Mutations in a minibinder against a Listeria DUF7674 protein

The target was a DUF7674 family protein from Listeria, possibly a single domain of it, with this sequence: MTSEELNQRLLKNFPHLEESYQIEINWQDGDATGSQIVYSDIFTPFVTKSILSMNDQAVKTIFSFVEEILQLNDVYCTEVITVSVLENIQDLLQEESWAKDYMGNRTRELMMMLD

The starting design was a 78-residue minibinder: QALGLSESDKIIAIVLSIRALAKKYIELAEEGDEDEVFSEGGEEEFEEVARERFPDPEYVEQAVRTYRALVRRRRRRR

Modelled complex:
């Protein structure tokens, strides 16, 4: 899967991130680094904010999306989720363990292997 | 056959191997010369390390992308 396709999936599921996405791609002059930066700088801050504000509907939607991406069985997509999203929120999830209840099975398996 | 690894399990193992290699190399390079880690020379040196570890060129390319992302994240946090 290409970075453009993975980024478009993000915006389809979370359209409120569109403004931040446009700022990011203009800064990067068309984004040669791809989805790892988009997810780390745009999606993960939204994930963190949703967890810290105790917004369980947002967290449920977030982890449903993450699970769908992991189920694609694509090395690039899995790497983006692992490095840009899950690794960055590991410490937060130890403090806010309620959020783990919304993880799908693939997400849980991957998180356990990161530890 | 006992427990054959599913395709998903193989993908996770590859991703975790790439991540571990990139993190280890960044840590070792920082012990020597931090400025070199953030240079184009550091990325080229890591690519050579990745070629020794991963026979599949596609995984070498993914490893370099991961290294680059981790380096950029450290630079932004500093």
């Amino acid at each position: 899967m290409t970075s453009e396709e993975l980024n478009q999936r993000l915006l389809k599921n979370f359209p409120h991130l569109e403004e931040s996405y446009q700022i990011e791609i203009n800064w990067q002059d068309g984004d040669a680094t791809g989805s790892q930066i988009v997810y780390s700088d745009i999606f993960t801050p939204f994930v963190t904010k949703s967890i810290l504000s105790m917004n369980d509907q947002a967290v449920k939607t977030i982890f449903s999306f993450v699970e769908e991406i992991l189920q694609l069985n694509d090395v690039y997509c899995t790497e983006v989720i692992t490095v840009s999203v899950l690794e960055n929120i590991q410490d937060l999830l130890q403090e806010e363990s309620w959020a783990k209840d919304y993880m799908g099975n693939r997400t849980r398996e991957l998180m356990m292997m990161l530890d | 056959q006992a427990l054959g690894l599913s395709e998903s399990d193989k993908i996770i193992a590859i991703v975790l191997s790439i991540r571990a290699l990139a993190k280890k190399y960044i840590e070792l390079a920082e012990e020597g010369d931090e400025d070199e880690v953030f240079s184009e020379g550091g990325e080229e040196e890591f690519e050579e390390v990745a070629r020794e570890r991963f026979p599949d060129p596609e995984y070498v390319e993914q490893a370099v992308r991961t290294y680059r992302a981790l380096v950029r994240r450290r630079r932004r946090r500093r």

The site on the target was mostly helical, with hydrophobic residues such as Val75, Val83 and Met113 among charged ones such as Glu79, Glu87 and Arg106. All structures and binding effects here were predicted, and none was measured.

The first variant carried I11M in the binder's helix 1. The starting design had no reliable placement on the target, so Ile11 had no assignable contacts. The predicted effect on binding was a reduction. The variant could not be placed either, leaving the loss unexplained, and the starting sequence remained the working design.

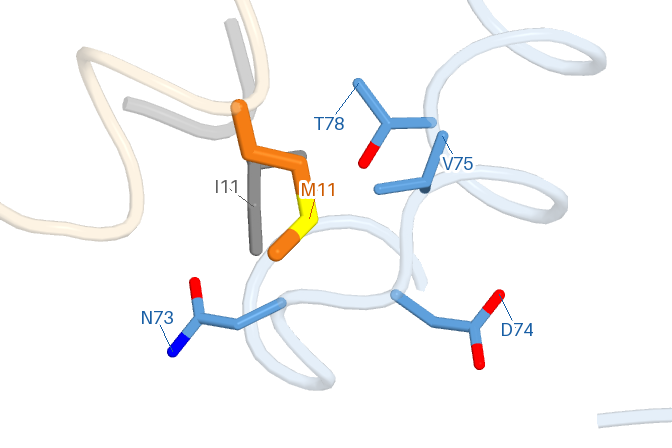
I11M with target Asn73, Asp74, Val75 and Thr78 in blue, the old side chain in gray and the new one in orange. These views use one predicted model apiece and draw its polar contacts as dashes; the text counts only contacts that most of the models share.

L16Y+Q62E+R72Q changed helices 1 and 3, again at residues without assignable contacts. Carrying these mutations, the binder was expected to attach less firmly. Its position stayed uncertain, so no structural reason emerged, and the variant was dropped.

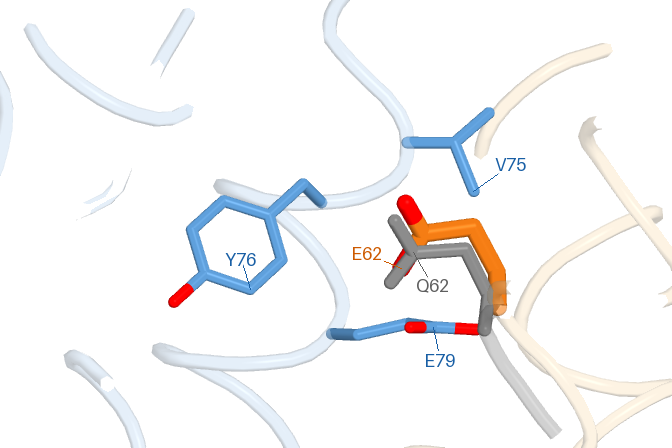
Q62E with target Val75, Tyr76 and Glu79.

A69Y replaced a helix 3 alanine whose contacts were likewise unknown. The model expected binding to rise sharply, and this became the working design. The binder now had a defined position, with Tyr69 lying against target Gln36, Ile37, Ser40, Val83 and Ser84 and hydrogen bonding to Asn88. The larger side chain probably reached a surface that alanine could not.

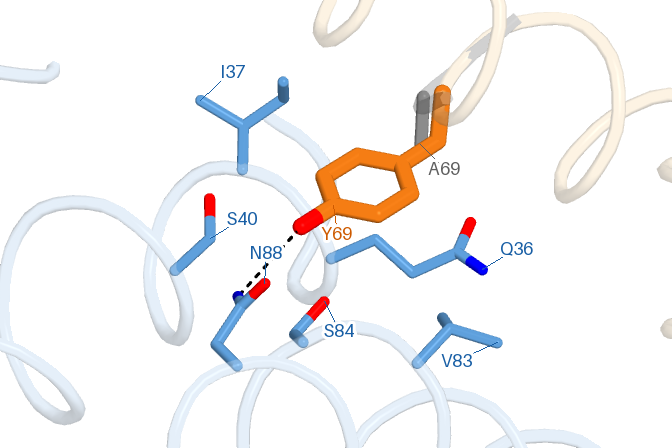
A69Y with target Gln36, Ile37, Ser40, Val83, Ser84 and Asn88.

S8E altered a helix 1 serine that rested against target Arg106. The computed effect on binding was neutral. Glu8 kept that contact and added a salt bridge, perhaps worth little in competition with water. The mutation was set aside.

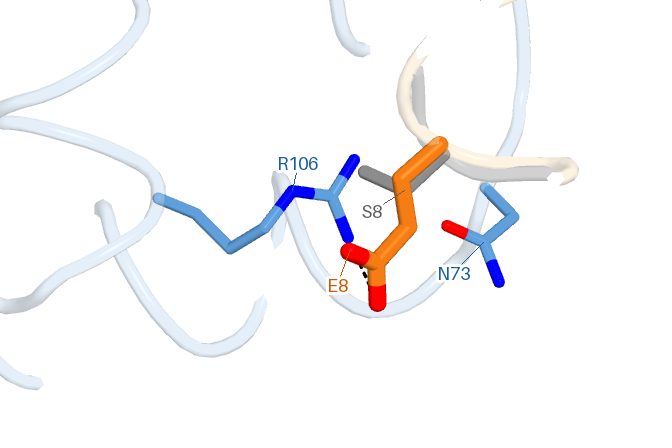
S8E with target Asn73 and Arg106.

E7N+I11V+R19E changed helix 1, where Glu7 touched target Asn73, Ile11 touched target Asn73, Val75 and Thr78, and Arg19 met target Val83 and Leu114 while pairing with Glu87. The binder was predicted to attach about as firmly. Val11 kept the old contacts, but Asn7 only grazed its partner and Glu19 put negative charge near target Glu87. The contacts did not explain this tolerance, and the working design stood.

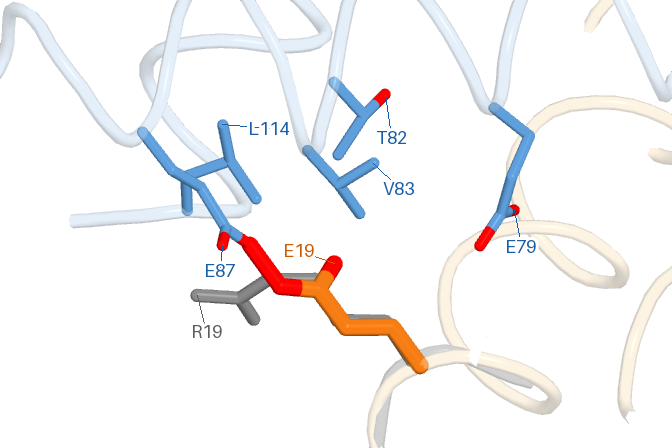
R19E with target Val83, Glu87 and Leu114.

Before V15T+R19K+R73N, binder Val15 sat against target Val75, Thr78, Glu79 and Thr82, Arg19 paired with target Glu87, and Arg73 brushed target Asn88. The model expected binding to fall steeply, and the variant was discarded. It could no longer be placed reliably. A polar hydroxyl at the enclosed position 15 was a plausible cause, though it was not tested alone.

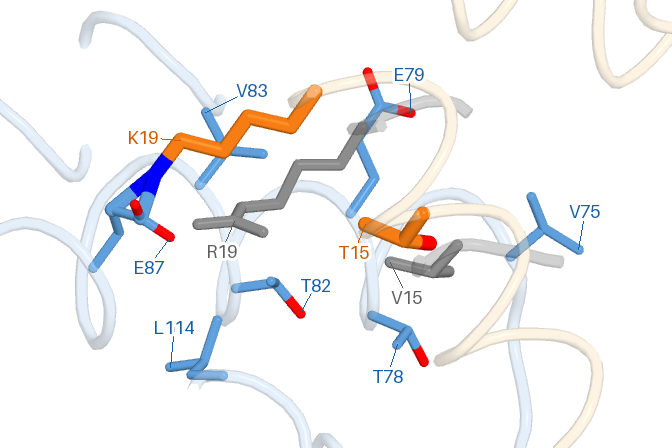
V15T+R19K with target Thr78, Glu79, Thr82 and Glu87.

T66S trimmed a helix 3 threonine that hydrogen bonded to target Gln36 and Glu79. Judged against the working design, the predicted effect was a reduction in binding. Ser66 kept only the bond to target Glu79, to which binder Gln62 now also bonded. The missing methyl group may have helped to seat the side chain, and threonine stayed.

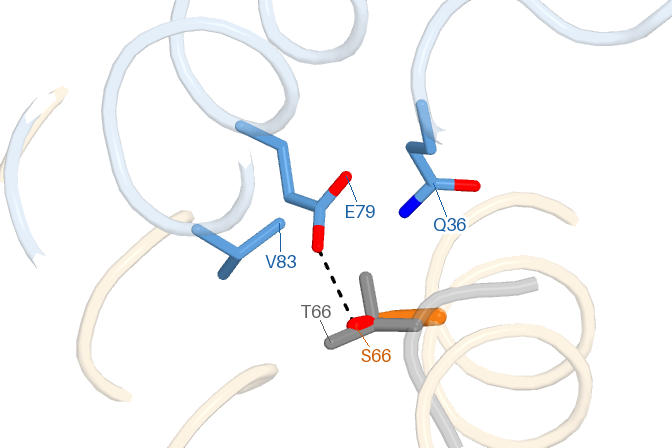
T66S with target Gln36, Glu79 and Val83.

V15R+R19A+K23L replaced the binder's enclosed Val15 along with Arg19 and Lys23, both salt bridged to target Glu87. With these mutations, the binder was expected to attach far less firmly. It lost its defined position and was dropped. Crowding by Arg15, loss of the salt bridges, or both could have been responsible.

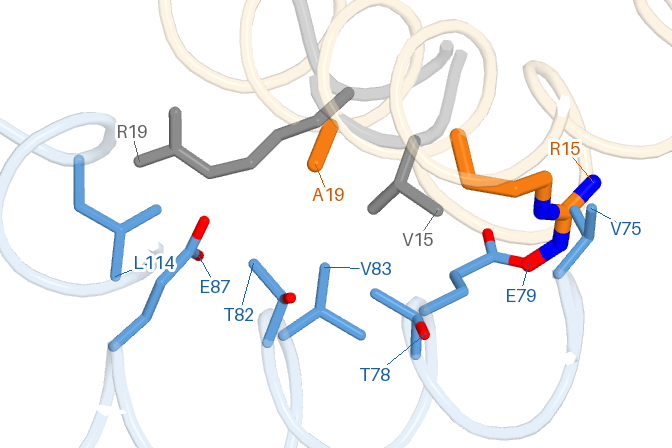
V15R+R19A with target Thr78, Glu79, Thr82 and Glu87.

L16F+Q62N changed binder Leu16, which touched target Met113, and Gln62, which touched target Val75 and Tyr76. The model expected binding to rise, and both mutations entered the working design. Phe16 reached target Thr82 and Leu114 as well as Met113, while Asn62 kept the old partners. Wider hydrophobic coverage by the ring was a likely reason, although neither mutation was isolated.

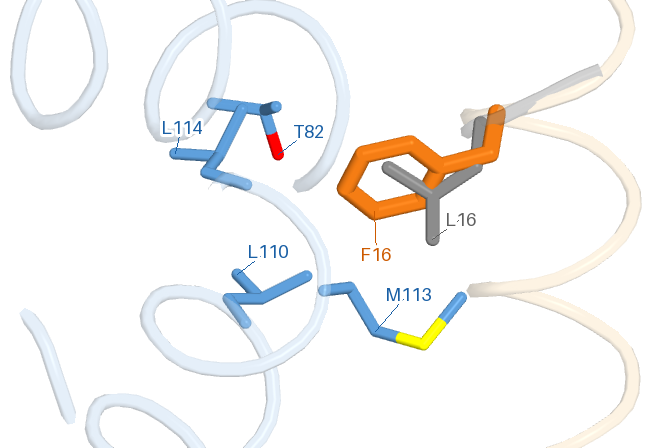
L16F with target Thr82, Leu110, Met113 and Leu114.

T66V removed the hydroxyl from binder Thr66, which bonded to target Gln36 and Glu79. The modelled effect on binding was neutral, so threonine was retained. Val66 lost the hydrogen bonds but still lay against target Glu79. Read alongside T66S, this suggested that a branched shape mattered more here than hydrogen bonding.

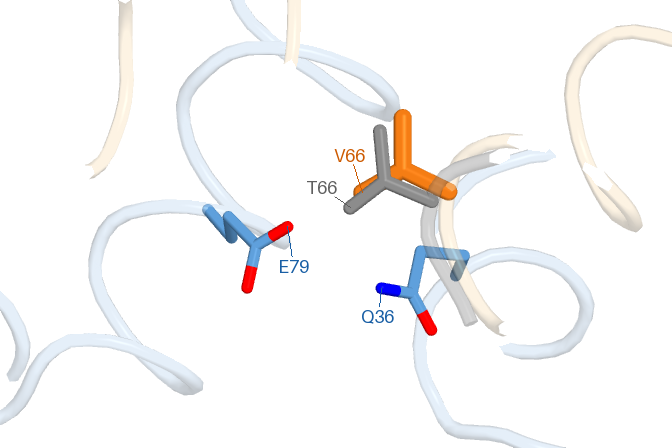
T66V with target Gln36 and Glu79.

S8D+V15S+T66H replaced binder Ser8, then hydrogen bonded to target Arg106, Val15, nestled by target Thr78 and Thr82, and Thr66, bonded to target Gln36 and Glu79. The binder was predicted to attach much less firmly. No dependable placement remained, and the variant was rejected. Suspicion again fell on a polar residue at position 15, though the other mutations may have contributed.

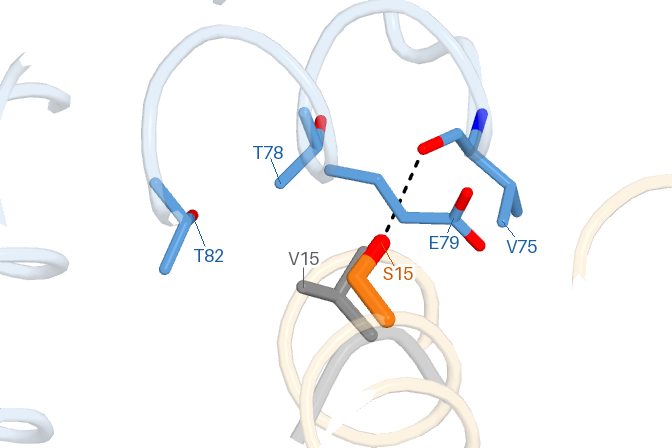
V15S with target Val75, Thr78, Glu79 and Thr82.

S8E+E45R+L70Y spanned all three binder helices. Ser8 bonded to target Arg106, while binder Glu45 and Leu70 made no lasting contact. The model expected binding to rise, and the set was carried forward. Glu8 formed a salt bridge with target Arg106, Arg45 stayed out of the interface, and Tyr70 met target Val83 and hydrogen bonded to Glu87. Since S8E alone had been neutral earlier, the tyrosine was a plausible but unproven contributor.

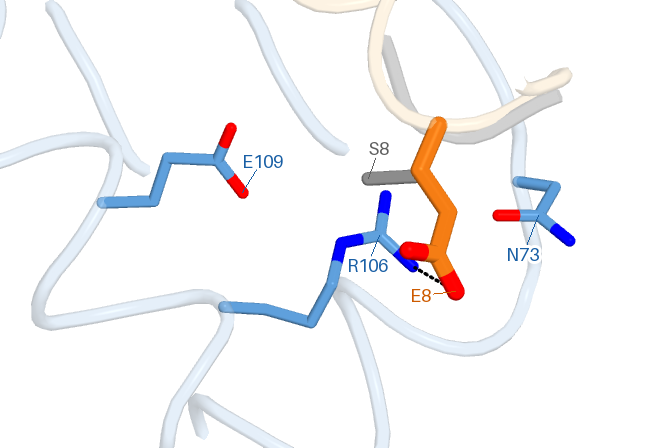
S8E with target Asn73, Arg106 and Glu109.

N62K+Y69L changed binder Asn62, against target Val75, Tyr76 and Glu79, and Tyr69, spread across the target patch around Ile37 and Val83. The predicted effect on binding was neutral, and the pair was not kept. Leu69 touched only target Gln36, but new salt bridges joined Lys62 to target Glu79 and binder Arg72 to target Glu24 and Asp41. These may have offset the loss of the ring.

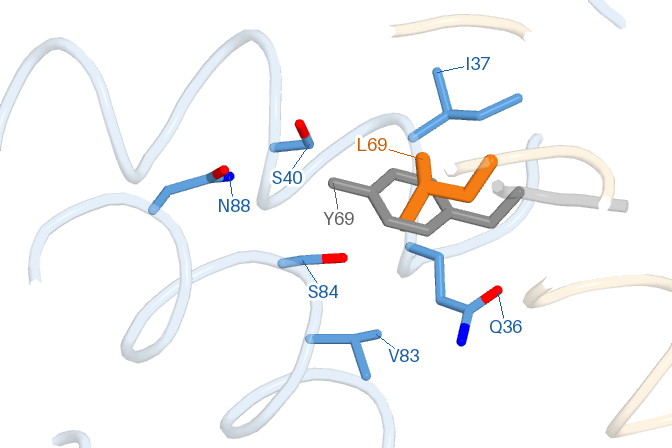
Y69L with target Gln36, Ile37, Val83 and Asn88.

V15F enlarged binder Val15, then in contact with target Thr78, Glu79 and Thr82. Carrying it, the binder was expected to attach far less firmly, and valine stayed. Phe15 additionally reached target Val83, but binder Phe16 lost target Thr82, and Arg19 lost target Val83 and Leu114. The ring seemed too large for the space, displacing its neighbours from the surface.

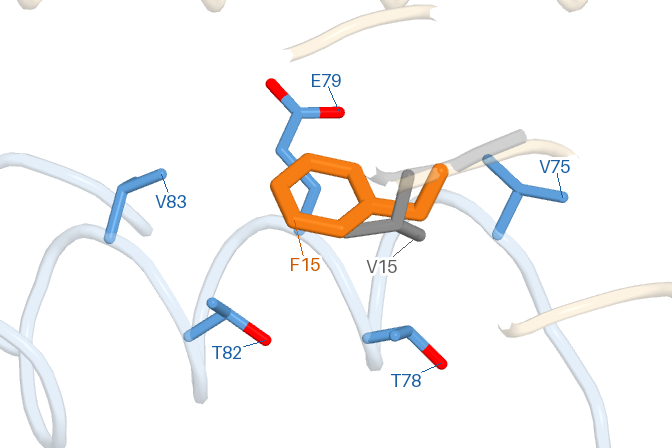
V15F with target Thr78, Glu79, Thr82 and Val83.

D9R+I12L+R65L replaced binder Asp9, near the similarly charged target Glu109, Ile12, against target Glu109, Leu110 and Met113, and Arg65, against target Tyr76. The model expected binding to hold. Arg9 made no persistent contact, Leu12 kept only target Met113, and Leu65 still met target Tyr76. Relief of the repulsion may have balanced the lost packing. The working design was unchanged.

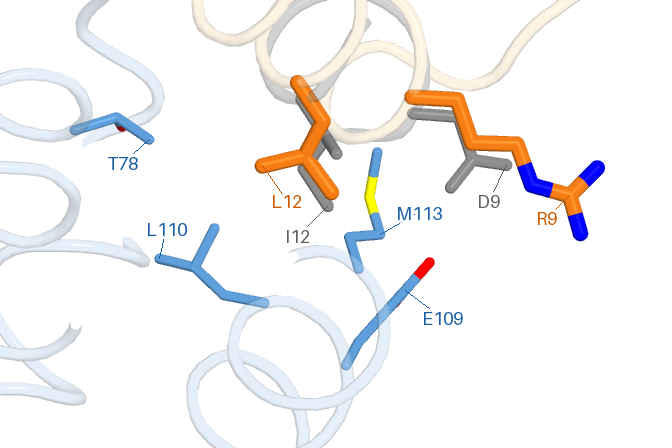
I12L+D9R with target Thr78, Glu109, Leu110 and Met113.

E8N+F16M+R72K changed binder Glu8, paired with target Arg106, Phe16, on target Thr82, Met113 and Leu114, and Arg72, which touched target Ile37 and bonded to Gln28. The computed effect was neutral, and the set was not adopted. Asn8 traded the salt bridge for a hydrogen bond to target Glu109, Met16 lost only target Thr82, and Lys72 kept the old contacts. The replacements apparently preserved enough of the same chemistry.

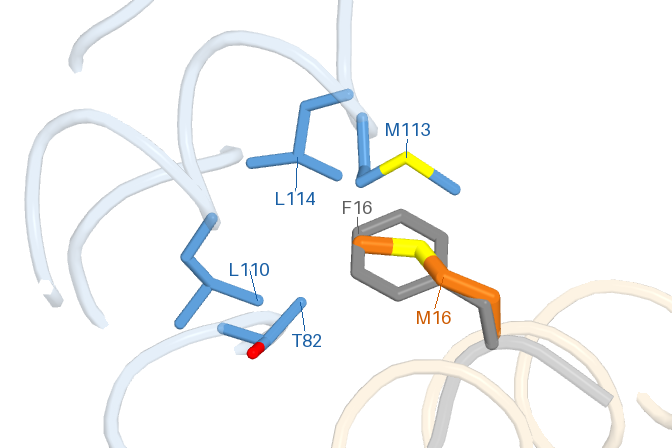
F16M with target Thr82, Leu110, Met113 and Leu114.

R72Y+R73I+R76M altered the end of helix 3, where Arg72 met target Gln28 and Ile37, Arg73 paired with target Asp41, and Arg76 skimmed target Gln28. The binder was predicted to attach more firmly, and this became the working design. Tyr72 kept the old contacts and added a hydrogen bond to target Asp41, Ile73 lightly brushed target Ser40, and Met76 settled against target Trp27. Binder Tyr69 also gained a bond to target Ser40. Together these probably outweighed the lost salt bridge.

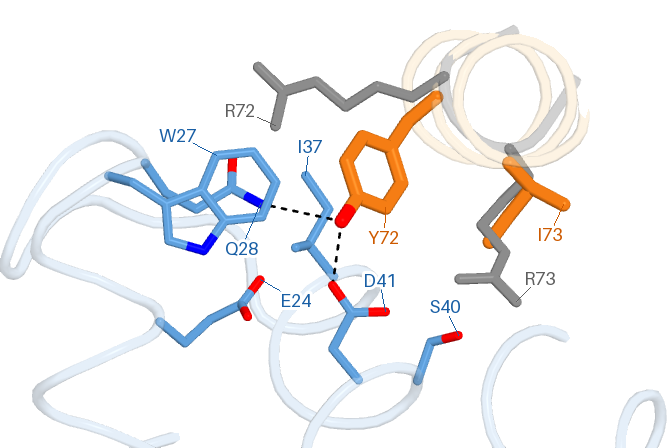
R72Y+R73I with target Trp27, Gln28, Ile37, Ser40 and Asp41.

L28E+E31A+I73K changed binder Leu28 and Glu31, both outside the interface on helix 1, and Ile73, in marginal contact with target Ser40. The model expected binding to hold, and the variant was not kept. Lys73 hydrogen bonded to target Ser40, apparently to little benefit, while the other positions remained unengaged.

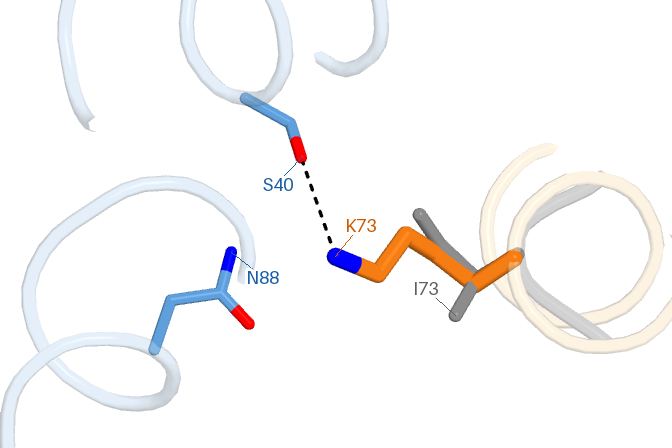
I73K with target Ser40 and Asn88.

The best design overall carried S8E+L16F+E45R+Q62N+A69Y+L70Y+R72Y+R73I+R76M. It had a confidently modelled interface and was predicted to bind far better than the start. Its sequence was: QALGLSEEDKIIAIVFSIRALAKKYIELAEEGDEDEVFSEGGEERFEEVARERFPDPEYVENAVRTYRYYVYIRRMRR

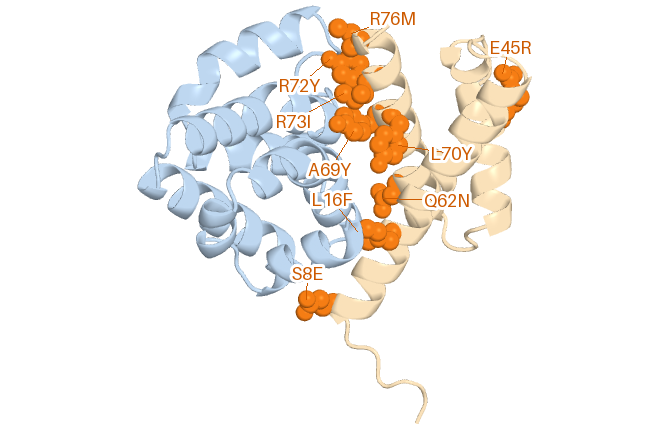
The final complex, with the target in pale blue, the binder in pale orange and the side chains that differ from the start as orange spheres.

The predictions favored an interface carried by binder helices 1 and 3. On helix 3, the clearest gain came from tyrosine at position 69, spanning target Ile37 and Val83, although leucine was tolerated alongside N62K. Position 66 suited a branched threonine or valine better than serine. Favored combinations also placed Tyr70 by target Glu87, Tyr72 by target Asp41 and Met76 on target Trp27.

On helix 1, the predictions favored a compact, nonpolar valine at position 15, against target Thr78, Glu79 and Thr82, and a large hydrophobic residue at 16, over target Met113 and Leu114. Salt bridges from binder positions 8 and 19 appeared replaceable. The main thing to avoid was a bulky or polar side chain at position 15, since every variant that replaced this valine was predicted to bind far more weakly.